# An antibody Fv against the thymidylate kinase of *Caenorhabditis elegans*

The starting design was an antibody Fv modelled across a loop, a strand edge and a helix of *C. elegans* thymidylate kinase (dtmk-1).

Target sequence: MATDQKRGLLIVFEGLDRSGKSTQAKRLVESINKKSTESGDASSSPSAVLQAFPDRSSSIGKLIDQYLRKEIDMDEHALHLLFSADRFSKNQMIRDNIAKGIDVICDRYCYSGVAYSLAKGLPEQWVRSSDVGLPKPDAVLFFDVSPEVAAQRGGFGEERLETATIQQKVAAVMPTLRDDAYWKTVNADGDLDSVEKNVFRIYENLDREKPFESLEKI

Starting design: VH: QITLKESGPTLVKPTQTLTLTCTVSGFSLSSYGVHWIRQPPGKALEWLGVIYSGGSTDYNAAFMSRLTITKDNSKNQVVLTMNNMDPVDTATYYCARKGYYGWGNYFDYWGQGTLVTVSS VL: DIQMTQSPSSLSASVGDRVTITCKASQDIYDYVAWYQQKPGKAPKLLIYDASNLETGVPDRFSGSGYGTDFTFTISSLQPEDIATYFCQQYDNYPLTFGQGTKLEIK

Folding the sequences together gives this model.
Amino acid sequence: MATDQKRGLLIVFEGLDRSGKSTQAKRLVESINKKSTESGDASSSPSAVLQAFPDRSSSIGKLIDQYLRKEIDMDEHALHLLFSADRFSKNQMIRDNIAKGIDVICDRYCYSGVAYSLAKGLPEQWVRSSDVGLPKPDAVLFFDVSPEVAAQRGGFGEERLETATIQQKVAAVMPTLRDDAYWKTVNADGDLDSVEKNVFRIYENLDREKPFESLEKI
Amino acid sequence: QITLKESGPTLVKPTQTLTLTCTVSGFSLSSYGVHWIRQPPGKALEWLGVIYSGGSTDYNAAFMSRLTITKDNSKNQVVLTMNNMDPVDTATYYCARKGYYGWGNYFDYWGQGTLVTVSS
Amino acid sequence: DIQMTQSPSSLSASVGDRVTITCKASQDIYDYVAWYQQKPGKAPKLLIYDASNLETGVPDRFSGSGYGTDFTFTISSLQPEDIATYFCQQYDNYPLTFGQGTKLEIK
């Protein structure tokens, strides 16, 4: 009876800095949980959770945070592997939530890790190999913002990976990671409320029949 | 300039296998999926299937048992194979590029189409 | 399968007229609707996606609206070059499906 519950969805938000991606991830989680409460589901468990990467509160994430705030230097290969390790440290939490029917909304995932390391010139095959075995997302929402709109949003260059040069290189690499079977491009040029409506439409259209299947692996 | 062009036989006998090739230019098959759609004479368009940029496929259930879509990214080619052709399969066959925004299952560029006639 | 019921099946209008074509979906498809123009002997050309977004290079006399099940395509001032058949298409769910079309003629 209750054993036939559909699994939750793994939904990943990717995009450049100033794309509005993180705000939209928070809003989506809030919207999913609000609609669950309004439908009369009195469950003490949320219907969706947010997971940001890097997780700056974890042991691995605190080390990454020190690098990003320019407090330490680190070899680029070591850094890449720490980002990957941070994702794997949440692997079981992600799988457990999905098994319980809880959606997991990731703010960044392995695609950010790959794009930034490729932008730094690290070898592609090596860069891609470290995340093999992570759960494959049911969808990747890629937030595409025009340079004009991004420039108007301000805030730039405070952390190590926020320079215009790095962001330009990441912008060139990120489309090469796209697989339009499960990547959905969001036009992020609109205001936050209009983008939020579009994101929720994409979420509502996700194929729930997949939750009877095991998560695939990267 | 973005283009798609269908090529292959224009006449096929019943029970034979149809093979059509879509050759693309101006975009990468590693970035965009390609759909196959057909239009029987005087009738509405019918969606056949898609091959996504990553290489996976989805097929219309009505054709799924006899339909295969493959591609070669380095040759810029997408290939439709349809077994056991019947006169009701007579149609103009199009390949079309998957749209960029949202789910993208609208078609922003189409080939010119190729008429395939199935008869004895 | 989601059916797209398009009306009218044919339409005659004068240059300068406002032309309206409708599609009705058999279930809620949100705004996942595209509109195409198909001239005789040619492939369809995308005009509108997501019900109301005008494709790049398409004249602004073309517009679309709707959400849910009822969708409208409008030509605000008909031009001689607009003689064509117009189709709607849903992309909410597979299989992707099309309206039967509206043949537009100019008097």

However plausible, the structures and binding effects described here were computed, not measured. Binder residues are marked HC (heavy chain) or LC (light chain) and numbered sequentially along each chain. Unmarked residues belong to the target.

At the target loop, HC S53 hydrogen-bonded to R178 and D180. HC G33, HC Y52 and HC K98 also gathered around D180, and the backbone of HC G54 bonded to D179. Along the strand, HC Y100 and HC G102 made backbone hydrogen bonds to T185, while HC W103 lay against K184, N205 and L206. The light chain covered the helix, where LC D31 formed a salt bridge with R201.

## The rim and the R201 helix

The first design combined HC S28T and HC N105S, replacing residues that had no persistent contact with the target. It scored below the start. Neither new side chain reached the target, but the backbone bond from HC Y100 to T185 disappeared, as did some packing on D180 and R201. The effect was presumably indirect and could not be assigned to either substitution.

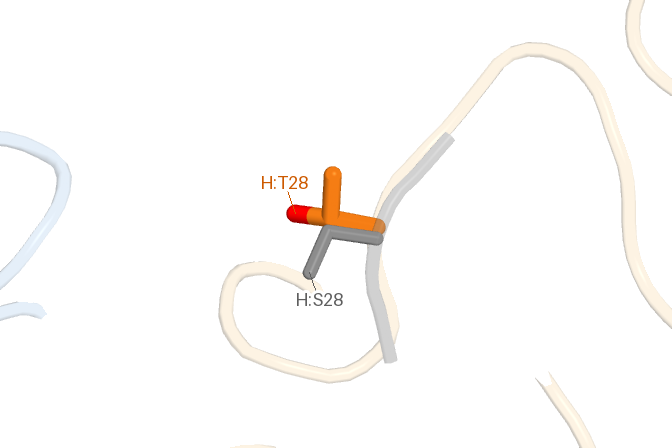
HC S28T, with the old side chain gray and the new one orange; target residues, blue in other close-ups, are too distant to appear. The close-ups each come from a single predicted structure, whose polar contacts are dashed; the discussion ignores those that don't recur across predictions.

HC N105S was next paired with LC D31E, which lengthened the acid that bridged to R201. Predicted affinity was essentially unchanged, and the start remained the running best. Glutamate kept both the salt bridge and the packing, suggesting that R201 could accept a carboxylate at either length.

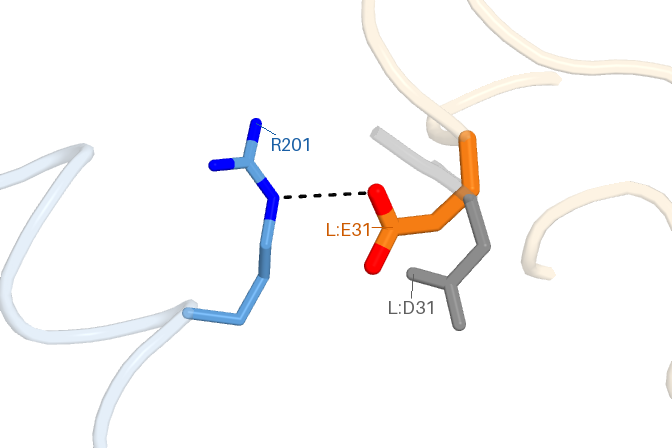
LC D31E beside target R201.

Another design joined HC N105S to LC N53R, with neither original asparagine regularly touching the target. The predicted effect was strongly negative. The arginine only grazed N198, while HC K98 lost its packing on D180 and sat near R178. Repulsion between those positive charges may have contributed, but the contacts did not explain so large a loss.

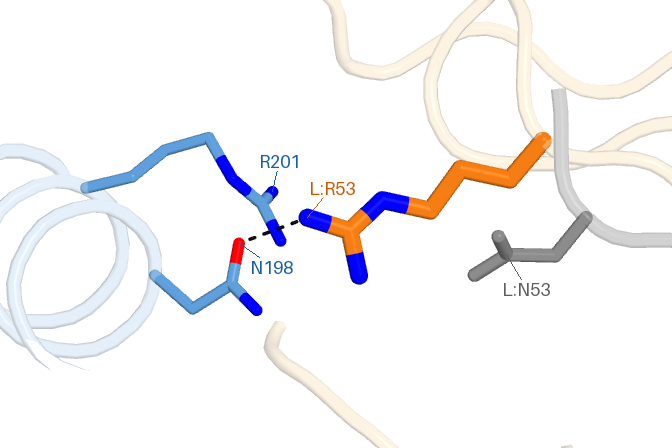
LC N53R with target N198 and R201.

## The D180 loop and the light-chain flank

HC S53T, again with HC N105S, altered the serine that bonded to the backbones of R178 and D180 and to the D180 side chain. The design scored far below the start and could not be placed reliably on the target. Threonine retains a hydroxyl, so the likely difficulty was its extra methyl group in a closely fitted site, although the substitution was not tested alone.

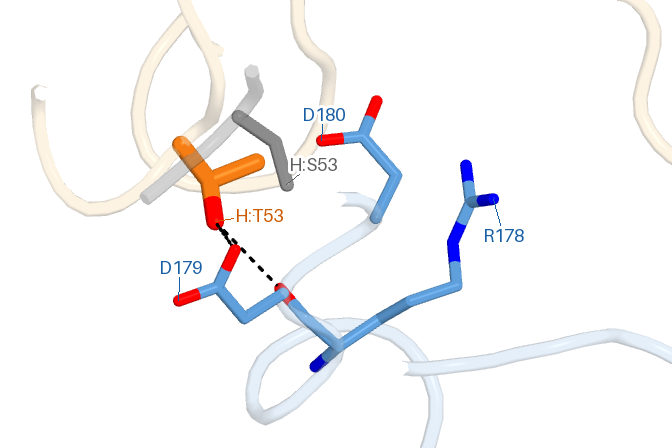
HC S53T with target R178, D179 and D180.

LC N53R then returned alongside LC Y91H, both at positions without lasting target contacts. Predicted affinity rose, and this design became the running best. The arginine again just brushed N198, and the histidine made no steady contact. Nearby, LC D50 gained a salt bridge to R201 as LC Y67 lost its packing there. Better charge pairing may have helped, but neither substitution could be credited separately.

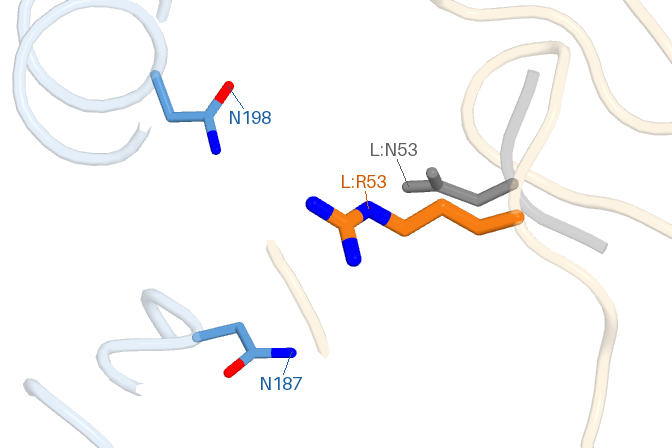
LC N53R with target N187 and N198.

Onto that design came HC S31T, HC H35N and HC N105D. Of the old residues, only HC S31 touched the target, through a backbone hydrogen bond to R178. The result was superior by the score, and all three substitutions were carried forward. Threonine kept the backbone bond, and the other two positions stayed out of contact. HC K98 regained a bond to the D180 backbone but approached the like-charged K184, and the LC D50 salt bridge vanished. These mixed changes offered no clear explanation, though altered support of the binder's loops was possible.

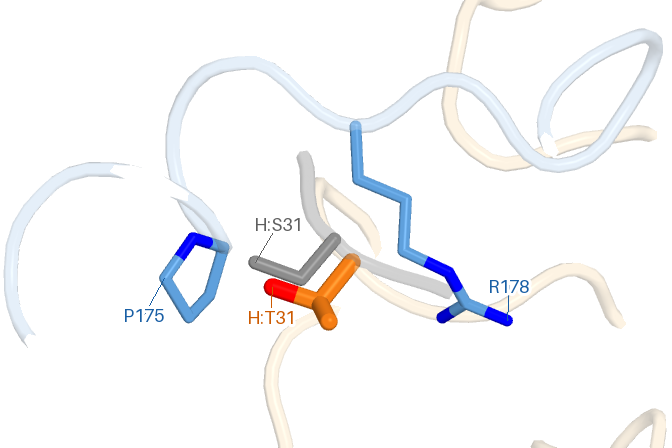
HC S31T with target P175 and R178.

The next design combined HC S53H, HC G54N and HC Y101Q. The serine and glycine had bonded to the loop from R178 to D180, while the tyrosine had bonded to D144 and lain along T185, V186 and N187. Predicted affinity fell sharply relative to the running best, and no dependable binding pose emerged. Crowding at the loop and loss of the aromatic surface over the strand were both plausible causes.

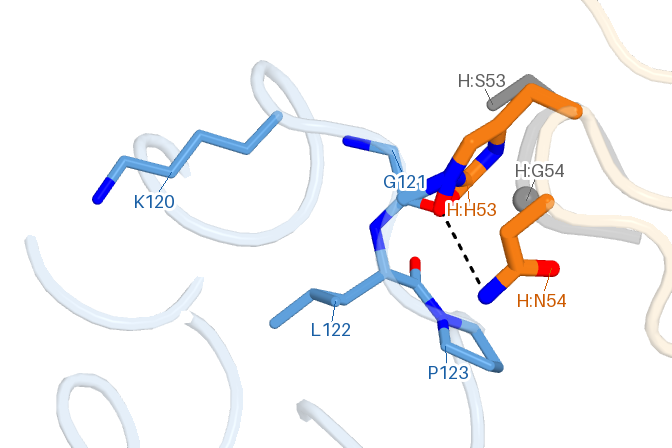
HC S53H and HC G54N, with the old binder laid onto the new pose near target K120, G121, L122 and P123.

## Around N205, R178 and the junction of the chains

HC D58N, LC R53N and LC D92N removed three charges together. HC D58 had no regular partner, LC R53 skimmed N198, and LC D92 hydrogen-bonded to N205. The design scored about level with the running best and was not kept. LC N53 lost touch with the target, but LC N92 preserved the bond to N205, which apparently needed a polar partner and not necessarily a charged one.

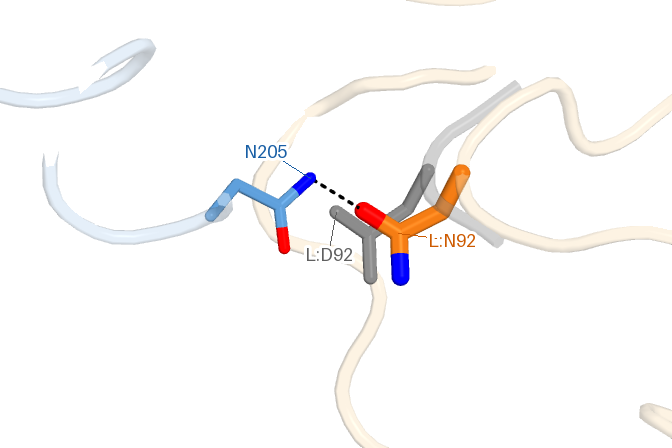
LC D92N beside target N205.

The reversion HC T31S, at the residue whose backbone bonded to R178, was combined with LC N93S, which lay out of contact. The predicted effect was neutral, leaving the running best in place. HC S31 kept the bond and added another to the P175 backbone, while LC S93 found no partner. An exposed hydrogen bond may gain little because it replaces one to water.

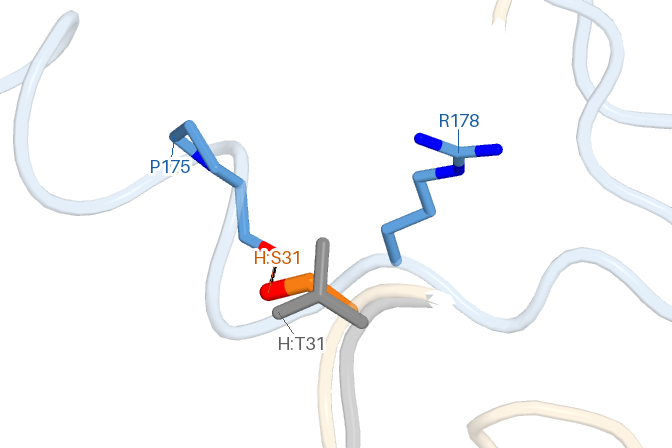
HC T31S with target P175 and R178.

LC L96W was tested alone, replacing a leucine that had no stable target contact. It scored slightly above the running best and took its place. The tryptophan did not engage the target either, but HC G54 gained a backbone bond to K217. HC K98 lost its bond to the D180 backbone and moved from beside K184 toward R178. This light-chain position usually lies between the variable domains, so a larger ring may have adjusted their packing.

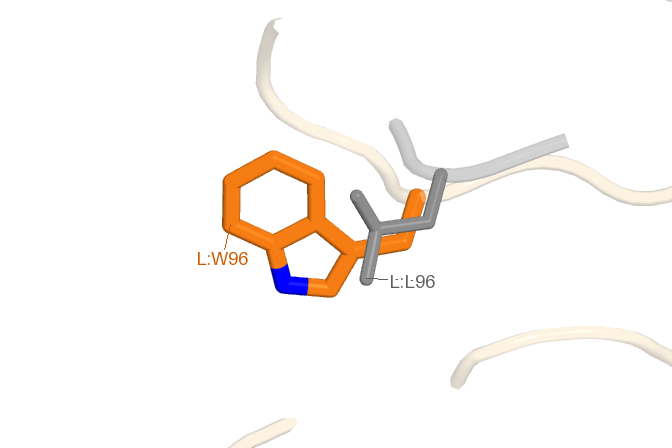
LC L96W, with no target residue near enough to be drawn.

HC S53N and HC W103Y changed both the serine at the D180 loop and the tryptophan resting on K184, I202, N205 and L206. This design was far inferior by the score. Asparagine still bonded to the target backbone, but the bond to the D180 side chain was lost, along with the backbone bonds of HC G54. Tyrosine bonded to the N205 backbone but no longer reached L206. A crowded loop and reduced hydrophobic cover could each have contributed.

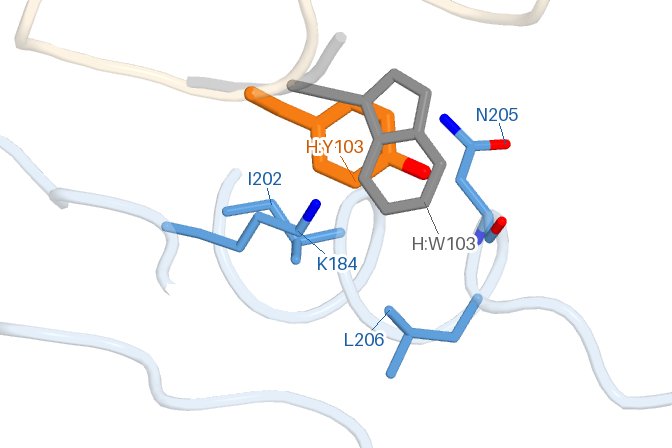
HC W103Y among target K184, I202, N205 and L206.

## The CDR-H1 and CDR-L2 edges

HC T31S was tried with LC S52D and LC R53N. In the running best, HC T31 bonded to R178 through its backbone, LC S52 had no steady partner, and LC R53 lightly touched N187. Predicted affinity hardly moved, and the substitutions were dropped. Serine again added a bond to P175, while neither light-chain residue engaged the target, suggesting that charge at this edge mattered little.

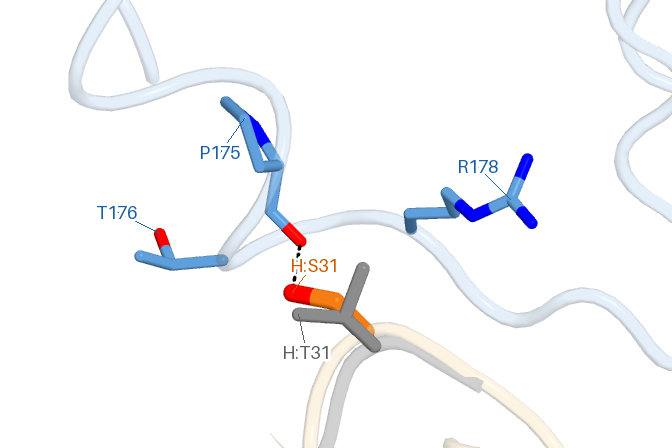
HC T31S with target P175, T176 and R178.

A related design paired HC T31S with LC R53Y, changing the same residues beside R178 and N187. It was expected neither to help nor to hurt, and the running best stood. The backbone bond to R178 persisted, as suited a contact independent of the side chain. Tyrosine merely grazed N198, probably burying too little surface to matter.

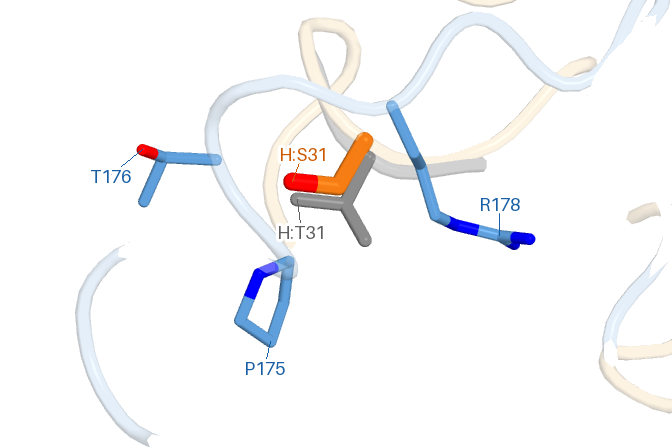
HC T31S near target P175, T176 and R178.

HC S30Q lengthened a residue that had only glancing contact with R178. The design scored on a par with the running best and was not adopted. Glutamine lay against T176 and bonded to its backbone, and HC T31 gained a bond to P175. The cost of ordering and desolvating a flexible polar side chain may have offset these gains.

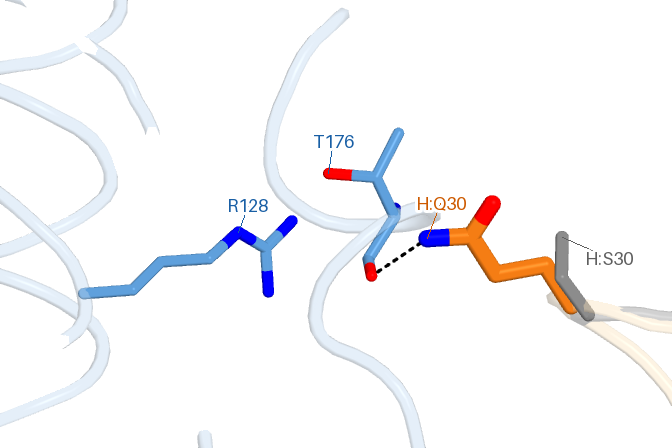
HC S30Q with target R128 and T176.

## The interface as a whole

The best design overall carried HC S31T, HC H35N, HC N105D, LC N53R, LC Y91H and LC L96W. It scored far above the start, and its interface was predicted with confidence.

Final design: VH: QITLKESGPTLVKPTQTLTLTCTVSGFSLSTYGVNWIRQPPGKALEWLGVIYSGGSTDYNAAFMSRLTITKDNSKNQVVLTMNNMDPVDTATYYCARKGYYGWGDYFDYWGQGTLVTVSS VL: DIQMTQSPSSLSASVGDRVTITCKASQDIYDYVAWYQQKPGKAPKLLIYDASRLETGVPDRFSGSGYGTDFTFTISSLQPEDIATYFCQQHDNYPWTFGQGTKLEIK

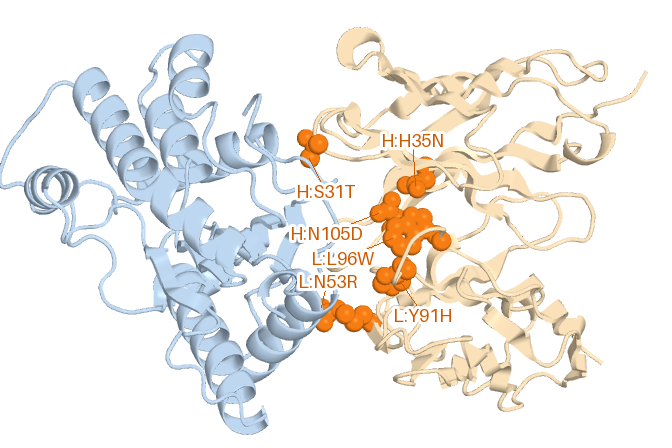
The final complex, with the target pale blue, the binder pale orange and side chains that differ from the start as orange spheres.

The predictions favored keeping the central contacts while varying the residues behind and around them. At the D180 loop, this meant a small hydroxyl at HC S53, flanked by aromatic HC Y52 and compact HC G54. Along the T185 strand, the best design retained the rings of HC Y100 and HC Y101 and the backbone pairing of HC G102, with the large HC W103 reaching I202 and L206. None of these positions was varied alone. At the helix, the predictions accepted either acid at LC position 31 opposite R201, and an acid or amide at LC position 92 opposite N205.

Extra hydrogen bonds from CDR-H1 brought no evident predicted benefit, and no design containing HC N105S improved on the start. Above all, the predictions argued against enlarging HC S53: every design with threonine, histidine or asparagine there scored far below the running best, although each carried other substitutions too.